The target is an LPD29 domain-containing protein from Cellulosimicrobium.

Target sequence: MGAADQIVKVPAVEAARRLRAALRVAFPGQKFSVRTRRSTYGHGLSVRWAGGPTQTAVGAVASAFEGRRSDAMTDCSRPVTVTYAGARVRYLVTDIDVYRVDDEQGE

Starting minibinder: SDEFEKLLKSAKKKGYNVEVEEDNYPPLFDESSKRLTVIDSKGNRLEADVKGFSDKEIADLAIALVKKLEQQQ

Backbone model:
């Protein structure tokens, strides 16, 4: 069997590693917590940080690692193929949650 | 990992949500953490700290927690 044009499936742990590297490039000096979640309904990532970039800015970076995309017309999600380092990749990640942790709050 | 994925499929068929959340890289706020949660179809929930557990140990614990929830019904 010769080489074929194949999509490389990337598990959530490696997707998390790549996302952390991308965040380091995009937001130098900002410290992030990147977690994986493995569950009955799928694998996800979550990103948490304090201060610094907005959730929108971090979400824009994280979107490169989404493995599924919702289709509002069908109310379904579908796999997404992306390019990483010259390879076609599918991240085995159902969702990415980005969450900036606020400082302490009053009521 | 293959044993944990088999557990996830079995749990789904029984209507249980089993999830493990972990920091793969040191978190900003806390030491690394790893948490197992088991939730039945009625929303009853059991949780456990599984820091330092292998996937096999987590799967065994999840099975025990599912059985505990079943006995409470």

Every structure and binding outcome here is a computational prediction, and none has been measured.

## Round 1: E19D + E22Y

On the binder's first strand, E19 lies against target R37 and S39, while E22 pairs backbone to backbone with target T36. A colleague expects this variant to bind more poorly than the starting design. Is that so?

Result: Yes, predicted binding is weaker, with no reliable docked structure. The shorter aspartate or the bulky tyrosine may disturb the strand pairing.

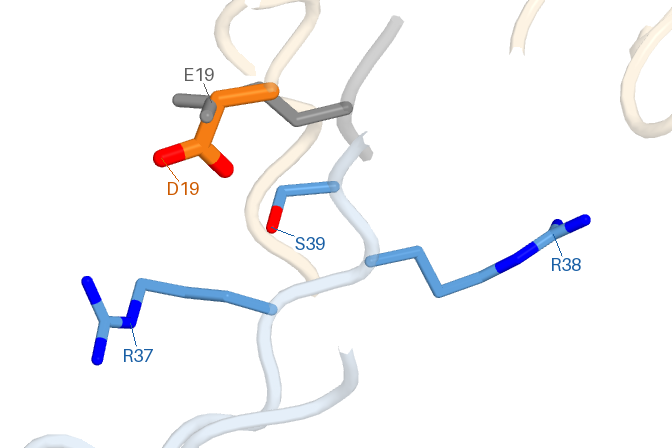
E19D near target R37, R38 and S39, with the old side chain gray, the new one orange and target residues blue. These views use one predicted model apiece and draw its polar contacts as dashes; the text goes by what most predictions agree on, which may be fewer bonds.

## Round 2: L8P + Y16K

Binder L8, in the first helix, rests against target S39 and T40, and loop residue Y16 makes a backbone hydrogen bond to T40. Is the variant a stronger binder than the current lead, still the starting design?

Result: No, it is predicted to be far weaker and cannot be placed reliably. Proline tends to break helices, making it a plausible culprit, though losing the tyrosine could also matter.

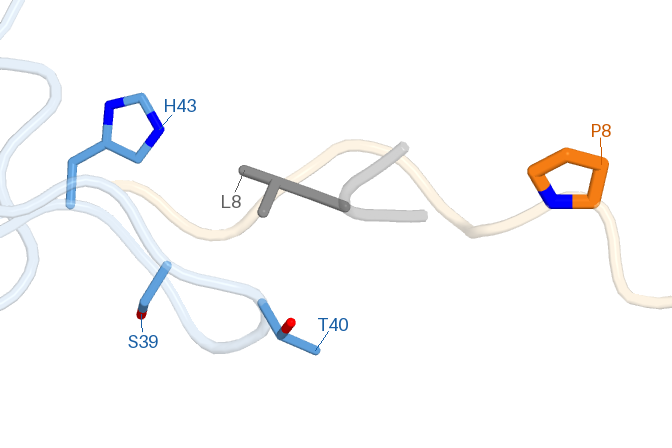
L8P laid onto the earlier pose, beside target S39, T40 and H43.

## Round 3: V18T + N24L + L28Q

Binder V18 pairs with the target's backbone at T40. In the loop after the strand, N24 hydrogen-bonds to target T36, and L28 touches target K31 and W49. Would this variant be preferred?

Result: Yes, it is predicted to bind better, and all three changes carry forward. T18 keeps the pairing. L24 settles against target A16, R17, R20 and V34 and bonds to the V34 backbone, while Q28 hydrogen-bonds to the backbone of target F32. Leucine probably suits this patch of small nonpolar groups and arginine stems, although no single change can take the credit.

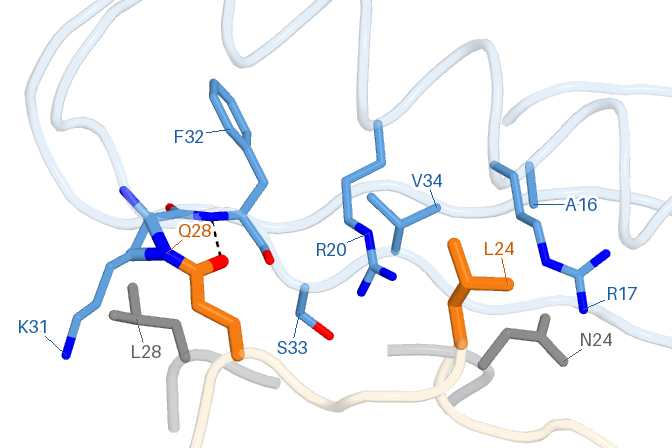
N24L and L28Q among target A16, R17, R20, K31, F32, S33 and V34.

## Round 4: Y16F + V20A + V66I

Binder Y16 now only grazes target T40, V20 pairs with the backbone of target R38, and V66, in the second helix, makes no lasting target contact. How does the variant compare with the current lead?

Result: Modelled binding is much weaker, with no dependable complex. Alanine favors strands less than valine and may loosen the pairing, but the contacts cannot settle the cause.

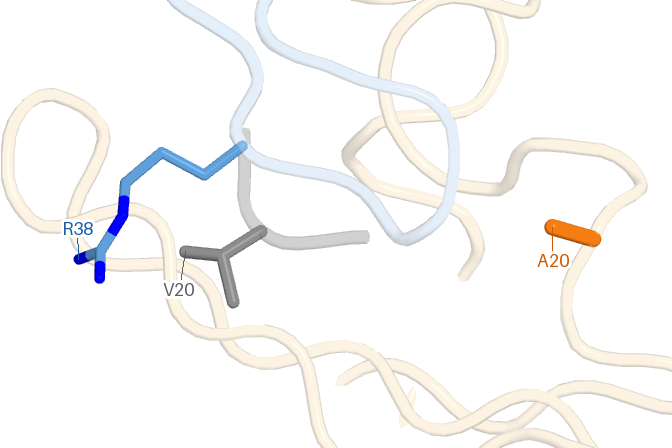
V20A laid onto the earlier pose, next to target R38.

## Round 5: Y16F + N17F

Binder Y16 brushes target T40, and N17, at the start of the strand, leans on target Y41. What is the likely effect?

Result: A large predicted loss, again without a trustworthy placement. Y16F is common to this round and the previous one, hinting that the tyrosine hydroxyl matters, though its faint target contact does not explain why.

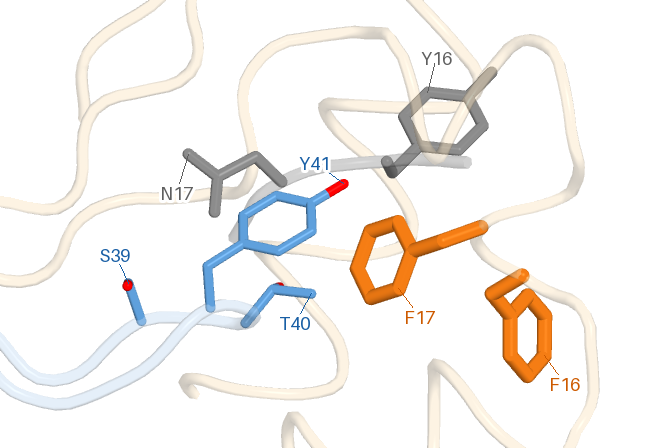
N17F and Y16F laid onto the earlier pose, near target S39, T40 and Y41.

## Round 6: V20I + S33V

Binder V20 pairs with target R38, and binder S33, on the second strand, just reaches target R35. True or false: these changes would impair recognition?

Result: False, predicted recognition improves, and both changes join the current lead. I20 keeps the backbone pairing, and V33 sits against target R35. Valine favors strands and may cover the arginine's stem better than serine, though its share of the gain is unknown.

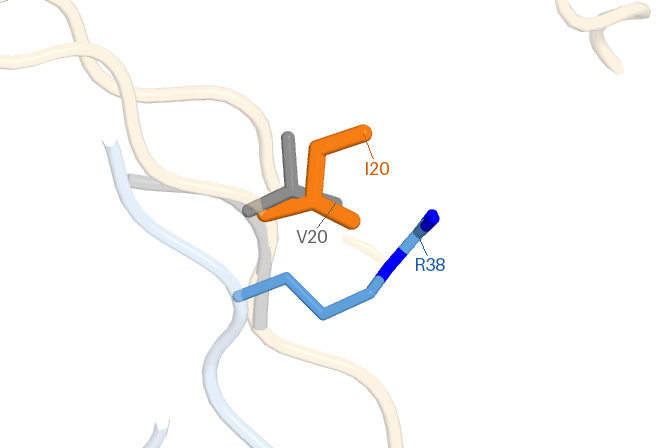
V20I beside target R38.

## Round 7: L24Y + V33Y

Binder L24 nestles among target A16, R17, R20 and V34, and V33 touches target R35. My colleague thinks tyrosines here would weaken binding. Would they?

Result: Yes, greatly, according to the prediction, which finds no convincing binding mode. One or both rings may be too large for sites that accept leucine and valine.

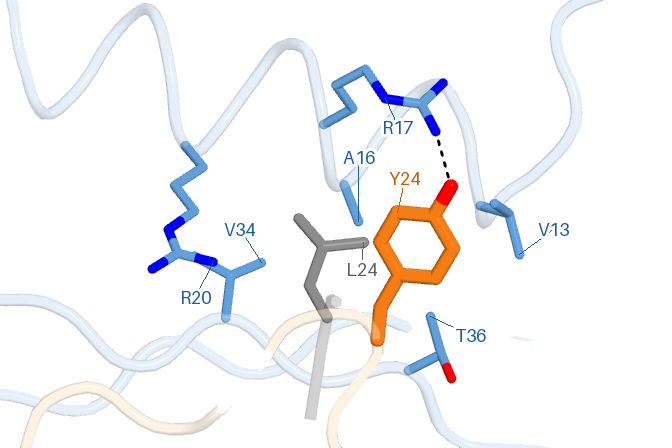
L24Y among target V13, A16, R17, R20, V34 and T36.

## Round 8: N17D + D23Y

Binder N17 touches target Y41 and hydrogen-bonds to the T40 backbone. At the strand's other end, D23 forms a salt bridge with target R35 and a hydrogen bond with target S33. Is this variant stronger?

Result: No, it is computed to be far weaker, and its placement is uncertain. Tyrosine cannot make the salt bridge, and aspartate lacks asparagine's hydrogen-bond donor, so either could contribute.

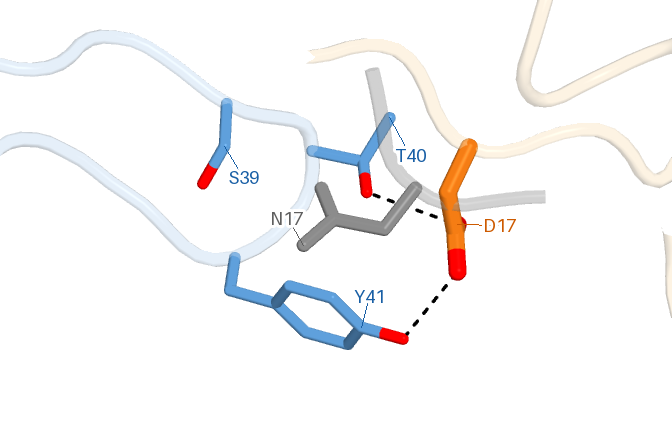
N17D near target S39, T40 and Y41.

## Round 9: G15Y + Q28L

Binder G15, in the loop before the strand, skims target Y41, and Q28 hydrogen-bonds to the backbone of target F32. Would the variant be preferred over the current lead?

Result: No, the lead is predicted to bind far better, and the variant has no reliable fit. Leucine cannot make that side-chain bond, but the starting design docked with L28, so losing a flexible glycine may matter too.

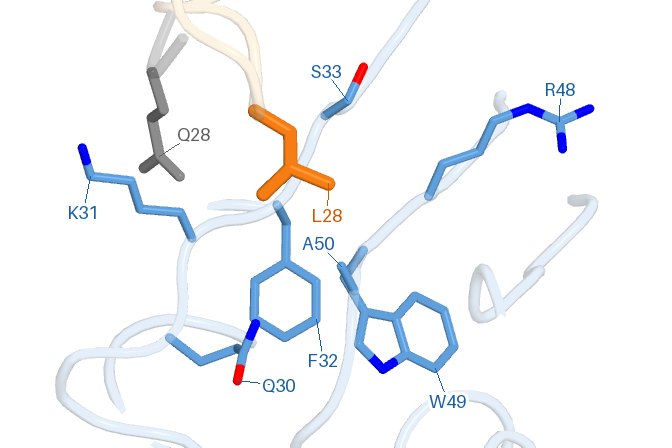
Q28L laid onto the earlier pose, with target Q30 through S33 and R48 through A50.

## Round 10: L8K + L24N

Binder L8 contacts target S39 and T40, and L24 occupies the patch around target A16 and V34. How does this variant bind compared with the current lead?

Result: Much more weakly in the model, with no credible docking. Both changes trade a leucine for a polar residue, probably giving up nonpolar contact.

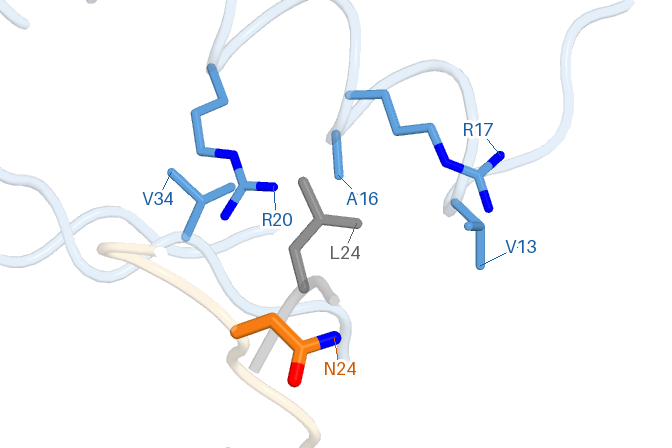
L24N laid onto the earlier pose, among target V13, A16, R17, R20 and V34.

## Round 11: I20Q + D23Y

Binder I20 pairs with target R38, and D23 engages target S33 and R35. What effect should we expect?

Result: A large predicted loss, with no settled complex. D23Y again removes the acid facing target R35, and glutamine may support the strand less well than a branched residue.

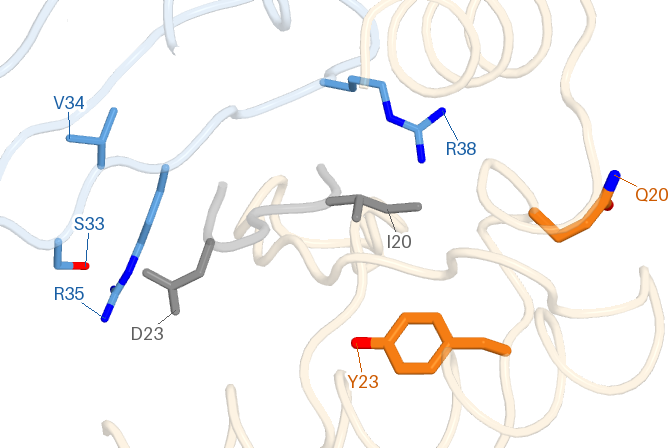
D23Y and I20Q laid onto the earlier pose, near target S33, V34, R35 and R38.

## Round 12: F4Y + F29D

Binder F4, in the first helix, rests on target R38, and loop residue F29 covers target K31, F32 and S33. True or false: recognition would suffer?

Result: True, predicted binding falls. Y4 still meets R38, but D29 makes no lasting contact, and binder T18 loses its pairing with target T40. Losing the ring at 29 is a likely contributor.

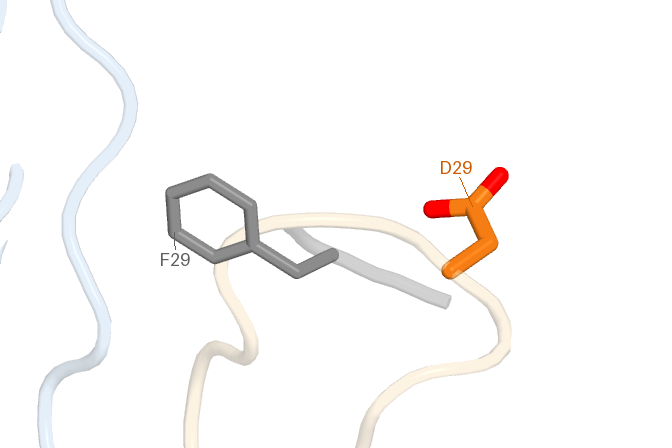
F29D with the old binder laid onto the new pose and no target residue close enough to draw.

## Round 13: L8T + D23S + F29Q

Binder L8 touches target S39 and T40, D23 bridges to target R35, and F29 lies over target K31 through S33. Is my colleague right to expect poorer binding?

Result: Yes, the prediction is weaker. T8 and S23 hardly reach the target, and the salt bridge is gone. Q29 hydrogen-bonds to K31 but leaves F32 and S33, which suggests that smaller polar residues give up too much contact here.

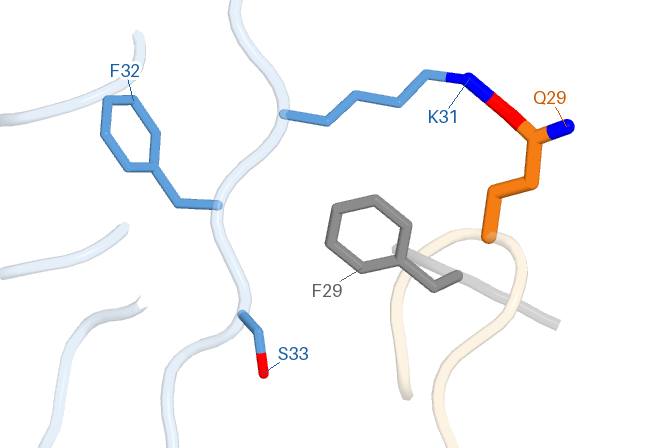
F29Q beside target K31, F32 and S33.

## Round 14: D23T + L24N

Binder D23 bonds with target S33 and R35, while L24 sits against target A16, R17, R20 and V34. Does the variant bind more strongly?

Result: No, predicted binding is far weaker, with no dependable placement. The starting design docked with N24, so losing the neighboring acid probably compounds the loss of leucine.

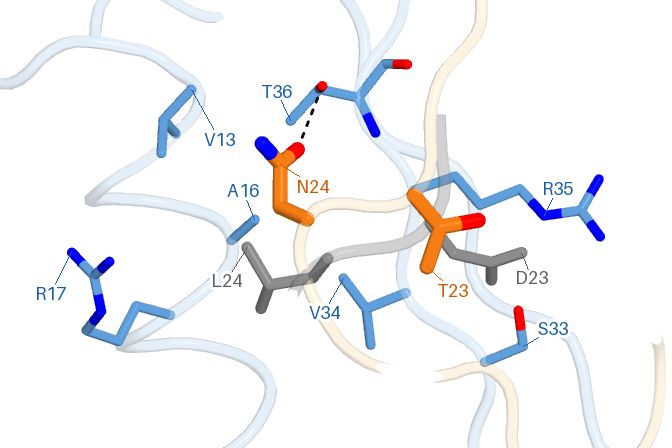
L24N and D23T near target V13, A16, R17 and S33 through T36.

## Round 15: N17F + I20V

Binder N17 touches target Y41 and bonds to the T40 backbone, and I20 pairs with target R38. Would this variant be preferred?

Result: Yes, it is predicted to bind far better and becomes the current lead. F17 lies against target S39 and Y41, V20 keeps the pairing, and binder E19 gains a salt bridge to target R37. An aromatic ring plausibly suits Y41, though the return to valine may also help. N17F fared badly in round 5, which casts further suspicion on its partner there, Y16F.

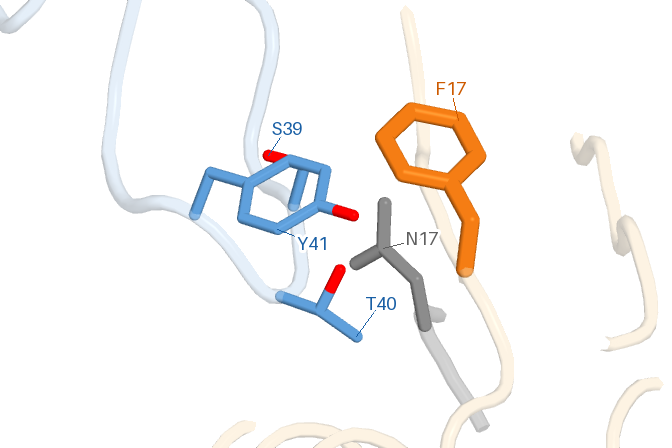
N17F beside target S39, T40 and Y41.

## Round 16: F17M + E21M

Binder F17 contacts target S39 and Y41. Mid-strand, E21 forms a salt bridge with target R35, touches R37 and hydrogen-bonds to S46. How does the variant compare?

Result: Its computed binding is much weaker. M17 retains only Y41, and M21 only a nonpolar contact with R35. Methionine apparently cannot stand in for the ring, the charge, or both.

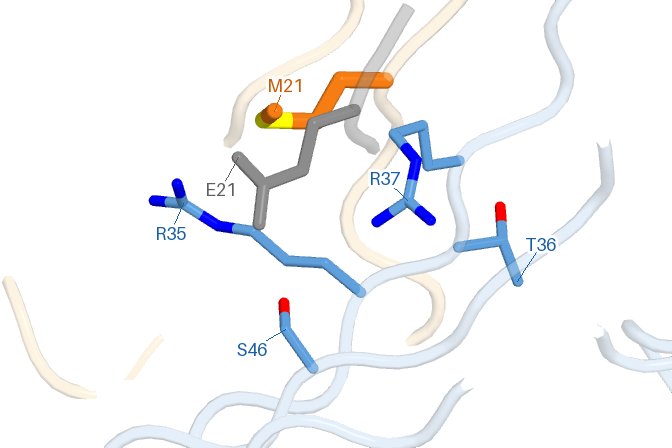
E21M near target R35, T36, R37 and S46.

## Round 17: E5A + D23E + F29H

Binder E5, in the first helix, hydrogen-bonds to target H43. D23 engages target S33 and R35, and F29 covers target K31 through S33. What is the likely effect?

Result: A large predicted loss. E23 keeps the salt bridge and hydrogen bond, but A5 and H29 lose touch with the target, and binder L24 slips off target A16 and R17. Keeping the charge at 23 seems insufficient when these other contacts go.

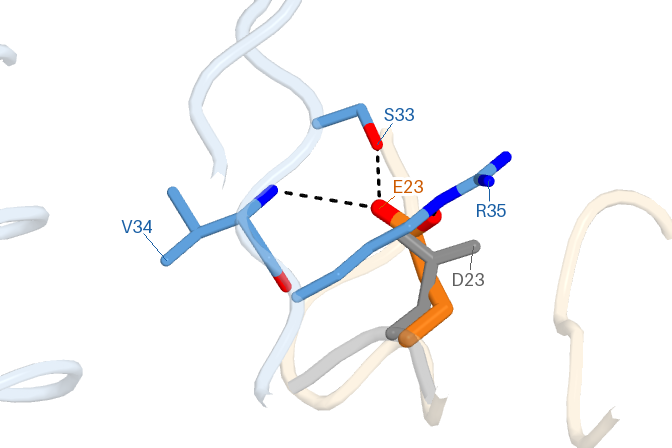
D23E beside target S33, V34 and R35.

## Round 18: E19Y + F29Y

Binder E19 touches target S39 and forms a salt bridge with R37, while F29 rests on target K31 through S33. True or false: this pair would impair recognition?

Result: True, and the predicted drop is large. Y19 keeps the contacts but not the salt bridge, and Y29 has no stable hold on the target. The lost charge and the added hydroxyl at 29 may both be costly.

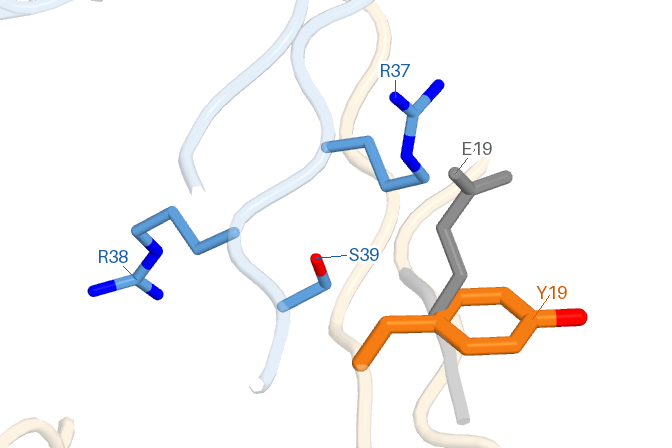
E19Y near target R37, R38 and S39.

## Round 19: E21D + Q28K

Binder E21 reaches target R35, R37 and S46, and Q28 touches target R20 and bonds to the F32 backbone. My colleague expects weaker binding. Do you agree?

Result: Yes, predicted binding is far weaker, with no reliable complex. Aspartate may be too short to span those partners, and lysine would bring a positive charge near target R20.

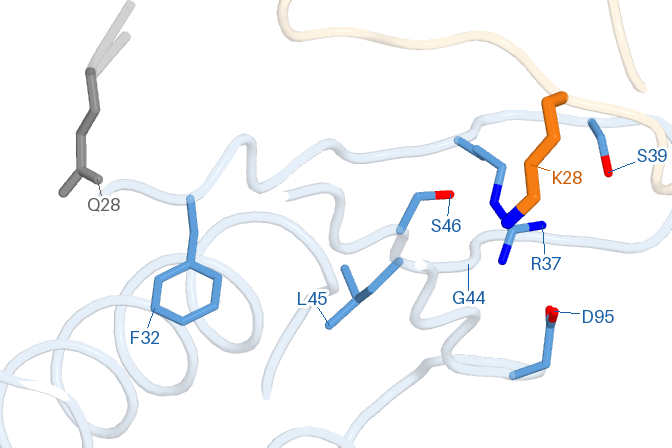
Q28K laid onto the earlier pose, with target F32, R37, S39, G44, L45, S46 and D95.

## What the predictions favor

The best design comes from round 15. It carries N17F + V18T + N24L + L28Q + S33V and is predicted to bind far better than the start, with a confidently modelled interface.

Final sequence: SDEFEKLLKSAKKKGYFTEVEEDLYPPQFDESVKRLTVIDSKGNRLEADVKGFSDKEIADLAIALVKKLEQQQ

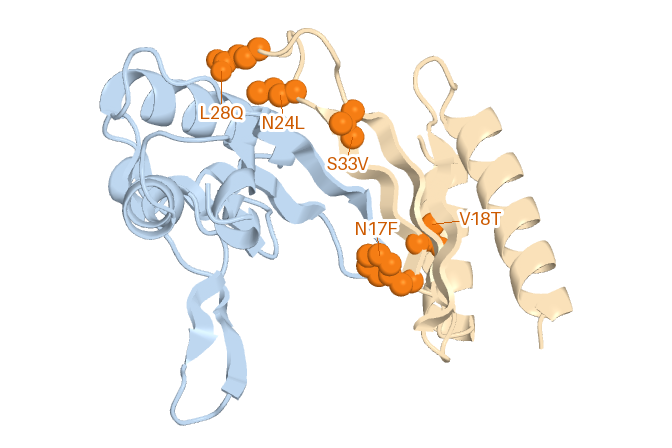
The final complex, with the target pale blue, the binder pale orange and side chains that differ from the start as orange spheres.

The predictions favor a binder that pairs its strand with the target's, using binder positions 18, 20 and 22 against target T40, R38 and T36. Valine or isoleucine suits position 20. Between these, binder E19, E21 and D23 present acids to target R37 and R35, and every variant that alters one fares worse.

Nonpolar contacts flank the strand. At one end, the models favor binder F17 against target Y41 and L8 against target S39 and T40. At the other, they favor binder L24 by target A16 and V34, and F29 over target K31 through S33. Binder Q28 supplies a hydrogen bond to the target's backbone, and V33 offers a compact surface to target R35.

The predictions argue against removing or shortening the strand's acids, putting proline in the first helix, making positions 8, 24 or 29 more polar, crowding 24 and 33 with tyrosines, and replacing G15 or Y16. Since every round combines changes, these preferences for individual positions remain inferences.